Designing a minibinder for a RimJ/RimL family N-acetyltransferase

A tryptophan sits on a helix near the C-terminus of the target, a RimJ/RimL family protein N-acetyltransferase from Streptosporangiales. The site around it mixes hydrophobic side chains with many arginines. All structures and outcomes here are computed by a prediction model rather than measured, and real binding may differ.

Target sequence: MVLIAHLETRQVALQPAEAADGLSFYQLLLRLGLHSLPSMESFLKSFEERPETLAAVFAIRLRENGELLGFGSLQERDRAGHIQVGLFMETERVRRGVGAEAMMLLVNYAFAVWPELRKVYFLTTDASLPRFGSALLATPREASLPAHVFFRGRLWDLHFYAVGRGEWERVGARLLGRLAGVAGV

Starting binder, 63 residues: MLTLSEFKRLARRLFKKYGIDDEDLDFFMEFLERIFEEPGDDDEITYEEFEFLFRIFLAFLNF

In silico complex, binder last:
Amino acid sequence: MVLIAHLETRQVALQPAEAADGLSFYQLLLRLGLHSLPSMESFLKSFEERPETLAAVFAIRLRENGELLGFGSLQERDRAGHIQVGLFMETERVRRGVGAEAMMLLVNYAFAVWPELRKVYFLTTDASLPRFGSALLATPREASLPAHVFFRGRLWDLHFYAVGRGEWERVGARLLGRLAGVAGV
Amino acid sequence: MLTLSEFKRLARRLFKKYGIDDEDLDFFMEFLERIFEEPGDDDEITYEEFEFLFRIFLAFLNF
Repeated sequence: MVLIAHLETRQVALQPAEAADGLSFYQLLLRLGLHSLPSMESFLKSFEERPETLAAVFAIRLRENGELLGFGSLQERDRAGHIQVGLFMETERVRRGVGAEAMMLLVNYAFAVWPELRKVYFLTTDASLPRFGSALLATPREASLPAHVFFRGRLWDLHFYAVGRGEWERVGARLLGRLAGVAGV
Repeated sequence: MLTLSEFKRLARRLFKKYGIDDEDLDFFMEFLERIFEEPGDDDEITYEEFEFLFRIFLAFLNF
């Protein structure tokens, strides 16, 4: 199956991030309450230089009005055929479901751009899945590291979820096509 | 294969089971409707597709 590298649905657009976006991204990370951030100066330098470990960064915008919703990253691409996705959005500013669409765009982009990838990981904490972790984790979860991440004054479990290329090609790509309007254009 | 109406009923039962408030359910219903906006010959989705959507949505419910 040949994947199309969609960068937008009807609701959400991914725009490749430029150096000027680094400040907005850092400010978002501060508002999200991450306690282990580097200095702003160090972050901006790293963001501009784009080390190999940072394969792609996108600004995520609402198509309706151009509102910046957050940022998405693809990082730690490995020869073993996996990559990590990061999604950074404030919940009070984003209609729910929009984050899921942004995640689907990022996963699709990874599989479309790097044909050797077999697996996309996303890392979440209990702060993101407080009541539904056990119920939603009935689907395959690759790993959980108890009390692994410290932020917002407490320790959180870190969860590794995987989306495989096979599953994406079987169900994810079709669903994304519906959200992008490709079949109906 | 289930229709949009059947999936909406399933979603209501799942959200009630897990104690998720009605605002979040409304957002999920809108997400489902966006999937069905172009129904054509494939106006149904599979249970596997629904399960995938539900998993993805709930992973970001509190984002």

Each design edits the running best, initially the starting binder, and is compared with it. Edited residues are always the binder's, and the partners they contact are the target's.

1. Q: What does tyrosine in place of Phe60, in helix 3, do? A: The edit is predicted to be neutral and is not kept. Phe60 packs on the target's Gly99, Ala100 and Met103. Tyrosine keeps Gly99 and Ala100 but trades Met103 for Leu87 and Arg96, so the site seems to tolerate a hydroxyl without rewarding it.

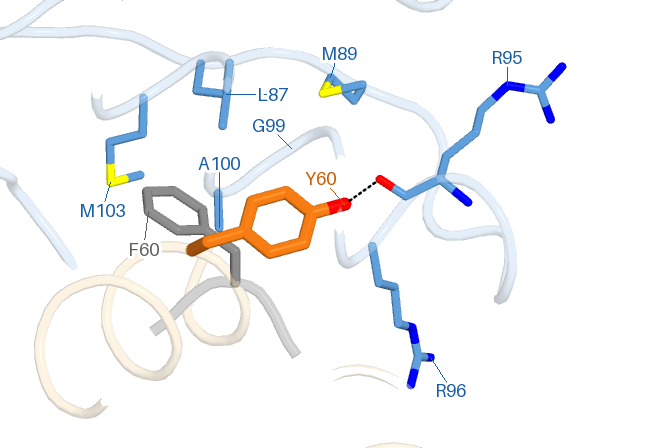
Tyrosine in place of Phe60 near Leu87, Gly99, Ala100 and Met103, with the old side chain gray, the new one orange and target residues blue. Each close-up shows one of several predicted models, with close polar atoms joined by dashes; the text goes by what most predictions agree on, which may be fewer bonds.

2. Q: How does a design fare with histidine in place of Asp42 and arginine in place of Leu58? A: It underperforms in silico. Asp42, in a loop, forms salt bridges with the target's Arg174 and Arg178, while Leu58 in helix 3 only grazes Leu129. The variant cannot be placed reliably on the target. Losing an acid beside arginines is a plausible cause, but either edit could be responsible.

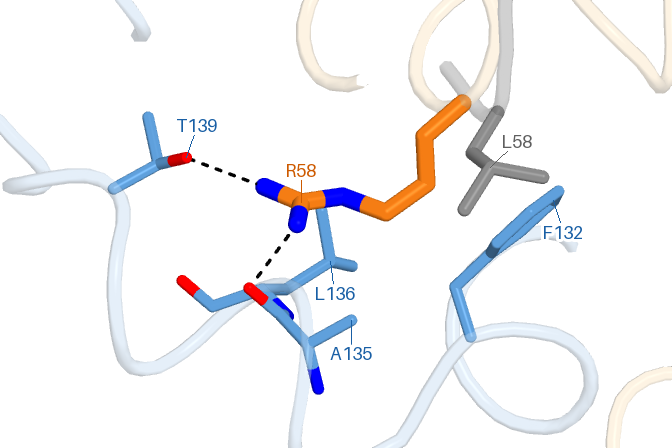
Arginine in place of Leu58, with the target's Phe132, Ala135 and Leu136.

3. Q: What follows from glutamine in place of Leu58 and histidine in place of Asn62, both in helix 3? A: Predicted binding is weaker. Both positions only brush the target, before and after. Elsewhere, the binder's Asp41 gains a salt bridge with Arg178, while its Ile35 leaves Leu175 for Arg178. These shifts do not clearly explain the decline.

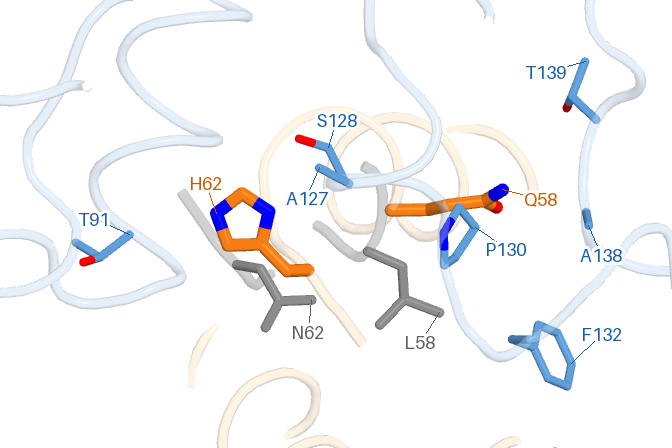
Glutamine in place of Leu58 and histidine in place of Asn62, near the target's Thr91, Ser128 and Phe132.

4. Q: What about alanine in place of Phe31, arginine in place of Ile45 and tryptophan in place of Phe54? A: The design ranks lower, and its pose is uncertain. Phe31 in helix 2 packs on the target's Ala100, Glu101 and Leu179, a surface alanine is probably too small to cover. Ile45 lies near Arg174 and Arg178, which may repel another arginine. Phe54 has no consistent target contact. The effects cannot be separated.

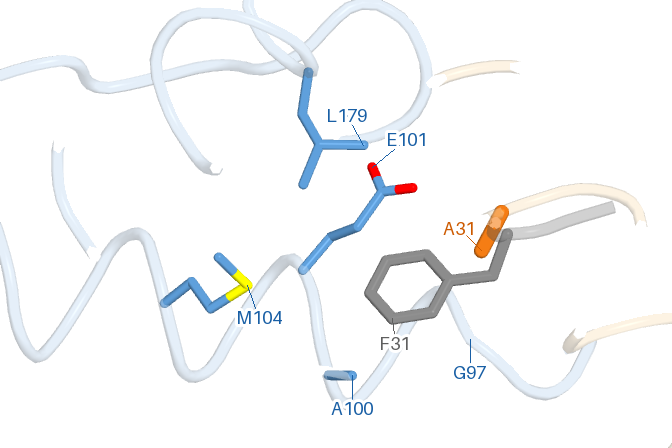
Alanine in place of Phe31, laid onto the earlier design's pose, with the target's Ala100, Glu101 and Leu179.

5. Q: How do glutamine in place of Asp42, arginine in place of Glu49 and tyrosine in place of Phe52 fare together? A: The design is expected to be a far weaker binder, and no dependable pose emerges. Asp42 and Glu49 both pair with the target's Arg174, so the edits remove one complementary charge and reverse another. Phe52 in helix 3 nestles against Val163, Glu167, Trp168, Val171 and Gly172, where a hydroxyl may also fit poorly.

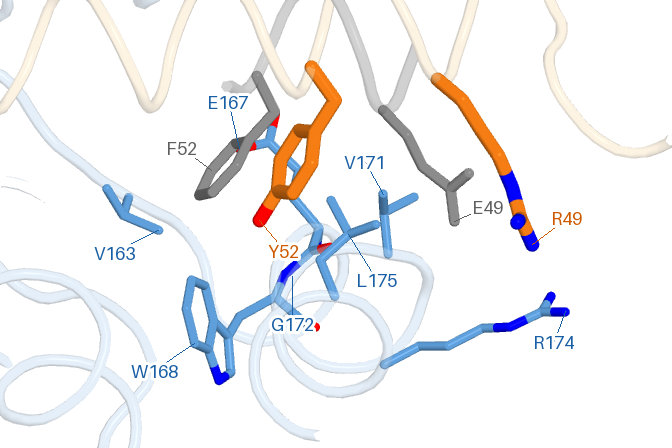
Arginine in place of Glu49 and tyrosine in place of Phe52, with the target's Trp168, Val171 and Arg174.

6. Q: What happens with isoleucine in place of Glu51, tyrosine in place of Leu53 and tyrosine in place of Leu61? A: These helix 3 edits are jointly predicted to be deleterious, and the starting binder remains the running best. Glu51 has no regular partner, whereas Leu53 packs on the target's Leu175 and Leu61 on Phe132. Bulky, more polar rings may disturb that packing, but the variant's pose is too uncertain to tell.

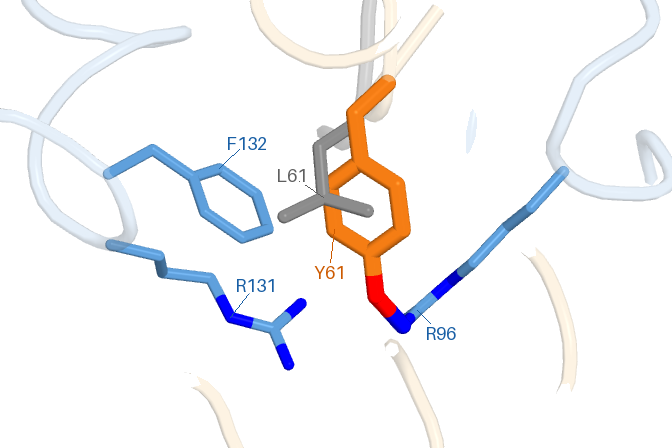
Tyrosine in place of Leu61, with the target's Arg96, Arg131 and Phe132.

7. Q: What comes of aspartate in place of Phe27 and asparagine in place of Arg34, both in helix 2? A: The design outperforms in silico and becomes the running best. Like the phenylalanine, Asp27 lies against the target's Arg95 and Arg96, but it adds a hydrogen bond to the Arg96 backbone. Asn34 keeps a backbone hydrogen bond to Arg10 and turns the salt bridge with Glu101 into a hydrogen bond. Both edits make the binder more negative, which may suit the nearby arginines.

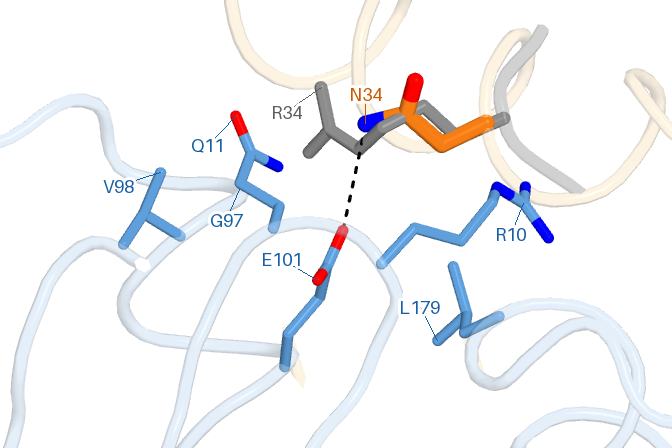
Asparagine in place of Arg34, with the target's Arg10, Gln11 and Glu101.

8. Q: What is the effect of leucine in place of Asp24 and tryptophan in place of Phe31, both in helix 2? A: Predicted binding is about the same, and neither edit is kept. Leu24 packs on the target's Arg131 and Phe132 but gives up the aspartate's salt bridges with Arg96 and Arg131. Trp31 keeps the phenylalanine's packing and adds a hydrogen bond to Glu101. Gain and loss may cancel.

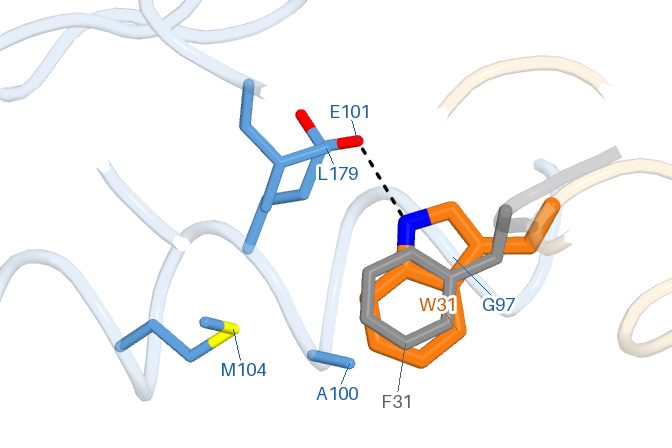
Tryptophan in place of Phe31, with the target's Ala100, Glu101 and Met104.

9. Q: What about aspartate in place of Glu49 and phenylalanine in place of Ala59, both in helix 3? A: The design is expected to be a stronger binder, and both edits are carried forward. Asp49 retains the salt bridge with the target's Arg174, though it loses Val171. Ala59 hardly reaches Met103, whereas Phe59 packs on Phe122, Leu136 and Tyr161. Filling that hydrophobic patch is the likelier reason, although neither edit is tested alone.

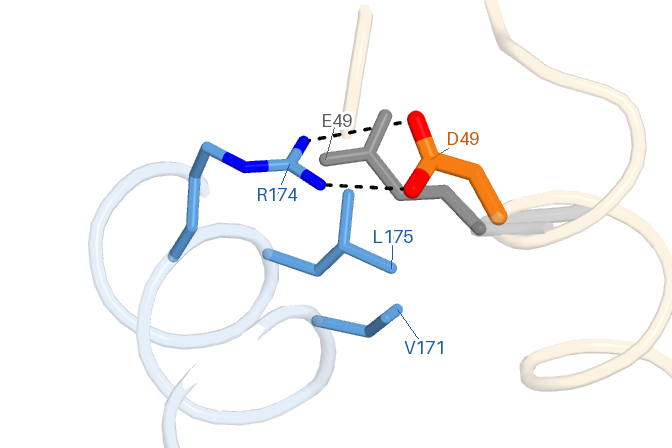
Aspartate in place of Glu49, with the target's Val171, Arg174 and Leu175.

10. Q: What does phenylalanine in place of Leu53, in helix 3, do? A: The design ranks far lower and is set aside. Both side chains pack on the target's Met104 and Leu175, and the binder's Ile35 merely shifts from Arg178 to Leu175, so the contacts do not explain the drop. A ring may be too bulky here, which would also fit the tyrosine in design 6.

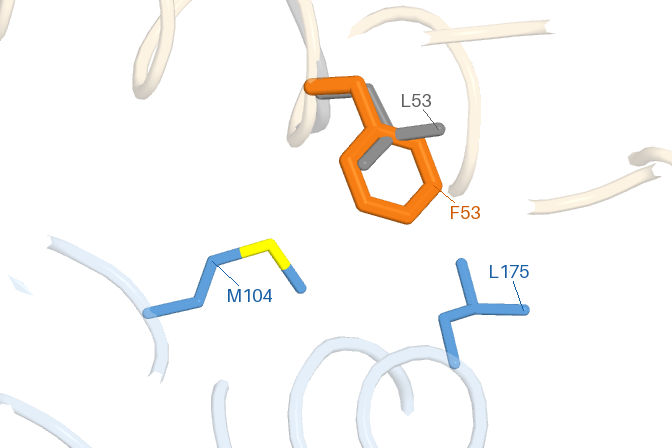
Phenylalanine in place of Leu53, with the target's Met104 and Leu175.

11. Q: How does alanine in place of Glu30, in helix 2, fare? A: The edit is predicted to be beneficial and joins the running best. Glu30's salt bridge with the target's Arg95 disappears, and alanine packs on Arg96. The binder's Glu23 and Asp24 now pair with Arg95, and its Asp27 gains a hydrogen bond to the Gly97 backbone. The small side chain may let helix 2 settle better against this target loop.

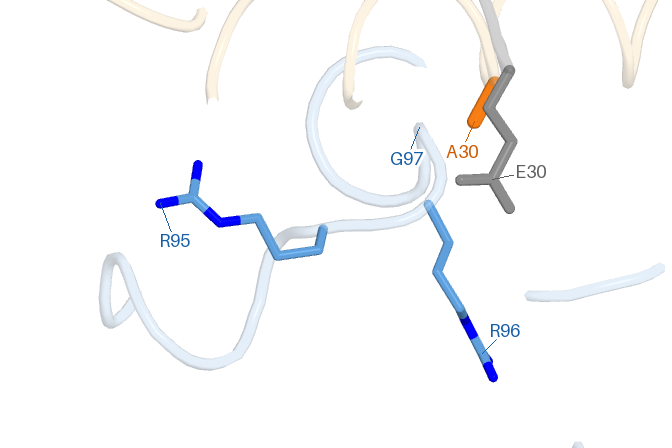
Alanine in place of Glu30, with the target's Arg95, Arg96 and Gly97.

12. Q: What follows from glycine in place of Glu38, tyrosine in place of Phe60 and serine in place of Asn62? A: Predicted binding is stronger, and all three edits are kept. Glu38 has no stable partner by now, and glycine may free its loop, where the binder's Pro39 and Asp41 newly engage the target's Arg178. Tyr60 adds contact with Thr91. Ser62 loses the side-chain hydrogen bond to Ser128, keeps the backbone one, and trades Leu136 for Phe132. Credit cannot be assigned, though Tyr60 alone is neutral in design 1.

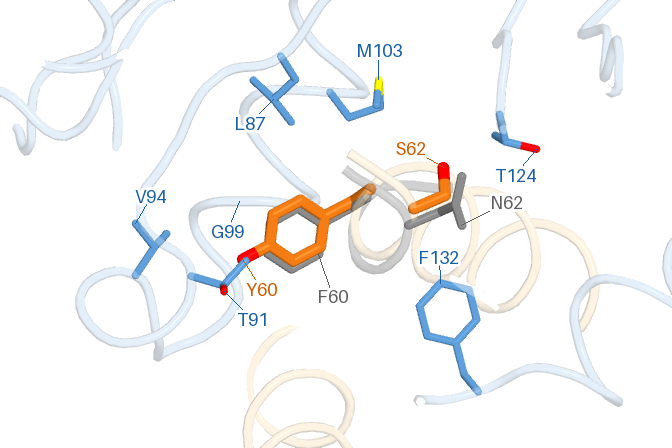
Tyrosine in place of Phe60 and serine in place of Asn62, with the target's Leu87, Thr91, Thr124 and Phe132.

13. Q: What does alanine in place of Glu23, in helix 2, do? A: The design ranks about level, so Glu23 stays. Its salt bridge with the target's Arg95 is lost, and alanine finds no lasting contact. That pairing apparently contributes little, as is common for salt bridges exposed to water.

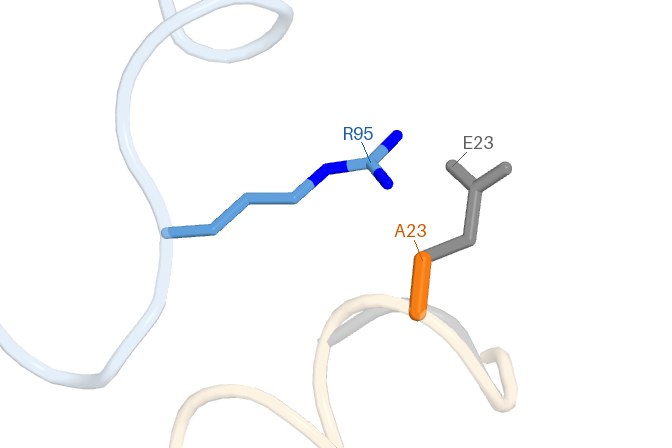
Alanine in place of Glu23, with the target's Arg95.

14. Q: What happens with histidine in place of Phe52 and tryptophan in place of Leu58? A: The design underperforms in silico and is dropped. His52 gains a hydrogen bond to the target's Glu167 but loses Val163. Trp58 leaves the leucine's current partners, Ala135 and Leu136, for Phe132, and the binder's Tyr18 loses Ser134, Ala135 and Ala138. Either change could cost hydrophobic packing.

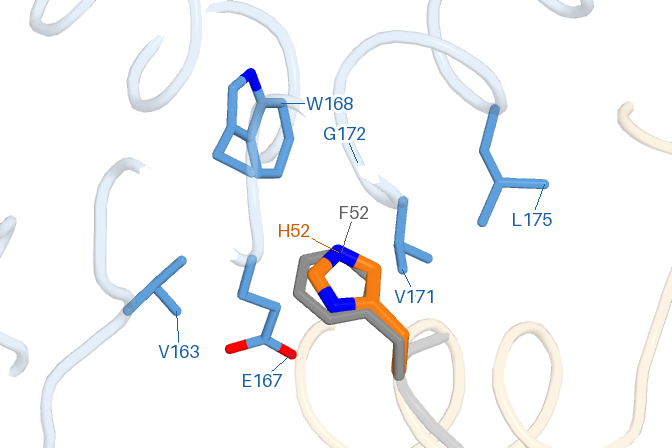
Histidine in place of Phe52, with the target's Val163, Glu167 and Trp168.

15. Q: What about phenylalanine in place of Tyr18 and alanine in place of Glu23? A: The pair is predicted to be neutral and is not kept. Phe18 in helix 1 packs on the target's Ser134, Ala135 and Ala138 just as tyrosine does, so the hydroxyl seems dispensable. Ala23 gives up the salt bridge with Arg95, and the binder's Asp24 takes it over.

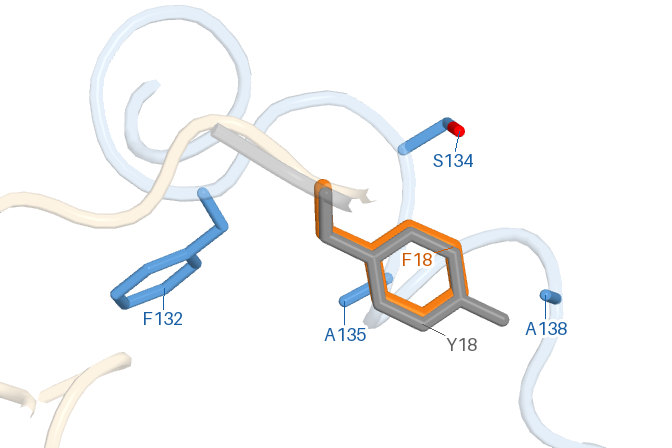
Phenylalanine in place of Tyr18, with the target's Ser134, Ala135 and Ala138.

The overall best is design 12, which also carries the edits of designs 7, 9 and 11. It ranks far higher than the starting binder, and its interface is predicted with confidence.

Final binder: MLTLSEFKRLARRLFKKYGIDDEDLDDFMAFLENIFEGPGDDDEITYEDFEFLFRIFLFYLSF

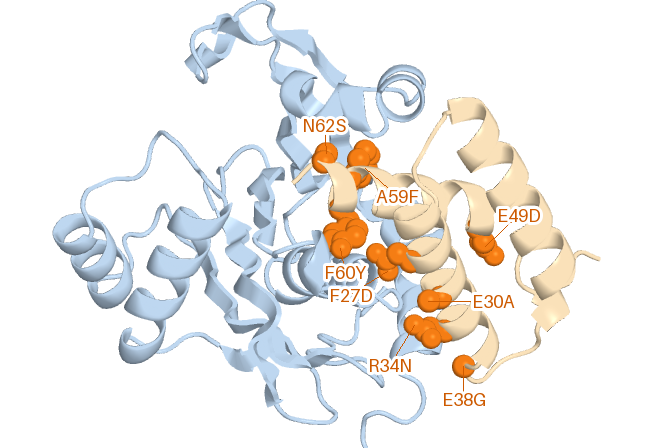
The final complex, with the target pale blue, the binder pale orange and side chains that differ from the start as orange spheres.

For this target, the predictions favor a hydrophobic center bordered by acidic residues. Helix 3 supplies most of the packing: Phe52 against the target's Trp168, Leu53 against Met104 and Leu175, Leu58 against Ala135 and Leu136, Phe59 against Phe122 and Tyr161, and either phenylalanine or tyrosine at 60. The binder's positions 18 and 31 also accept more than one kind of aromatic ring.

At the edges, the predictions favor acids at binder positions 42 and 49, facing the target's Arg178 and Arg174, and compact Asp27, Ala30 and Asn34 along the Arg95 to Glu101 stretch. The clearest thing to avoid is an aromatic ring at 53. Removing the acid at 42, reversing the charge at 49, shrinking 31, putting a polar ring at 52 and replacing Leu58 also look unfavorable, though each is seen only alongside other edits.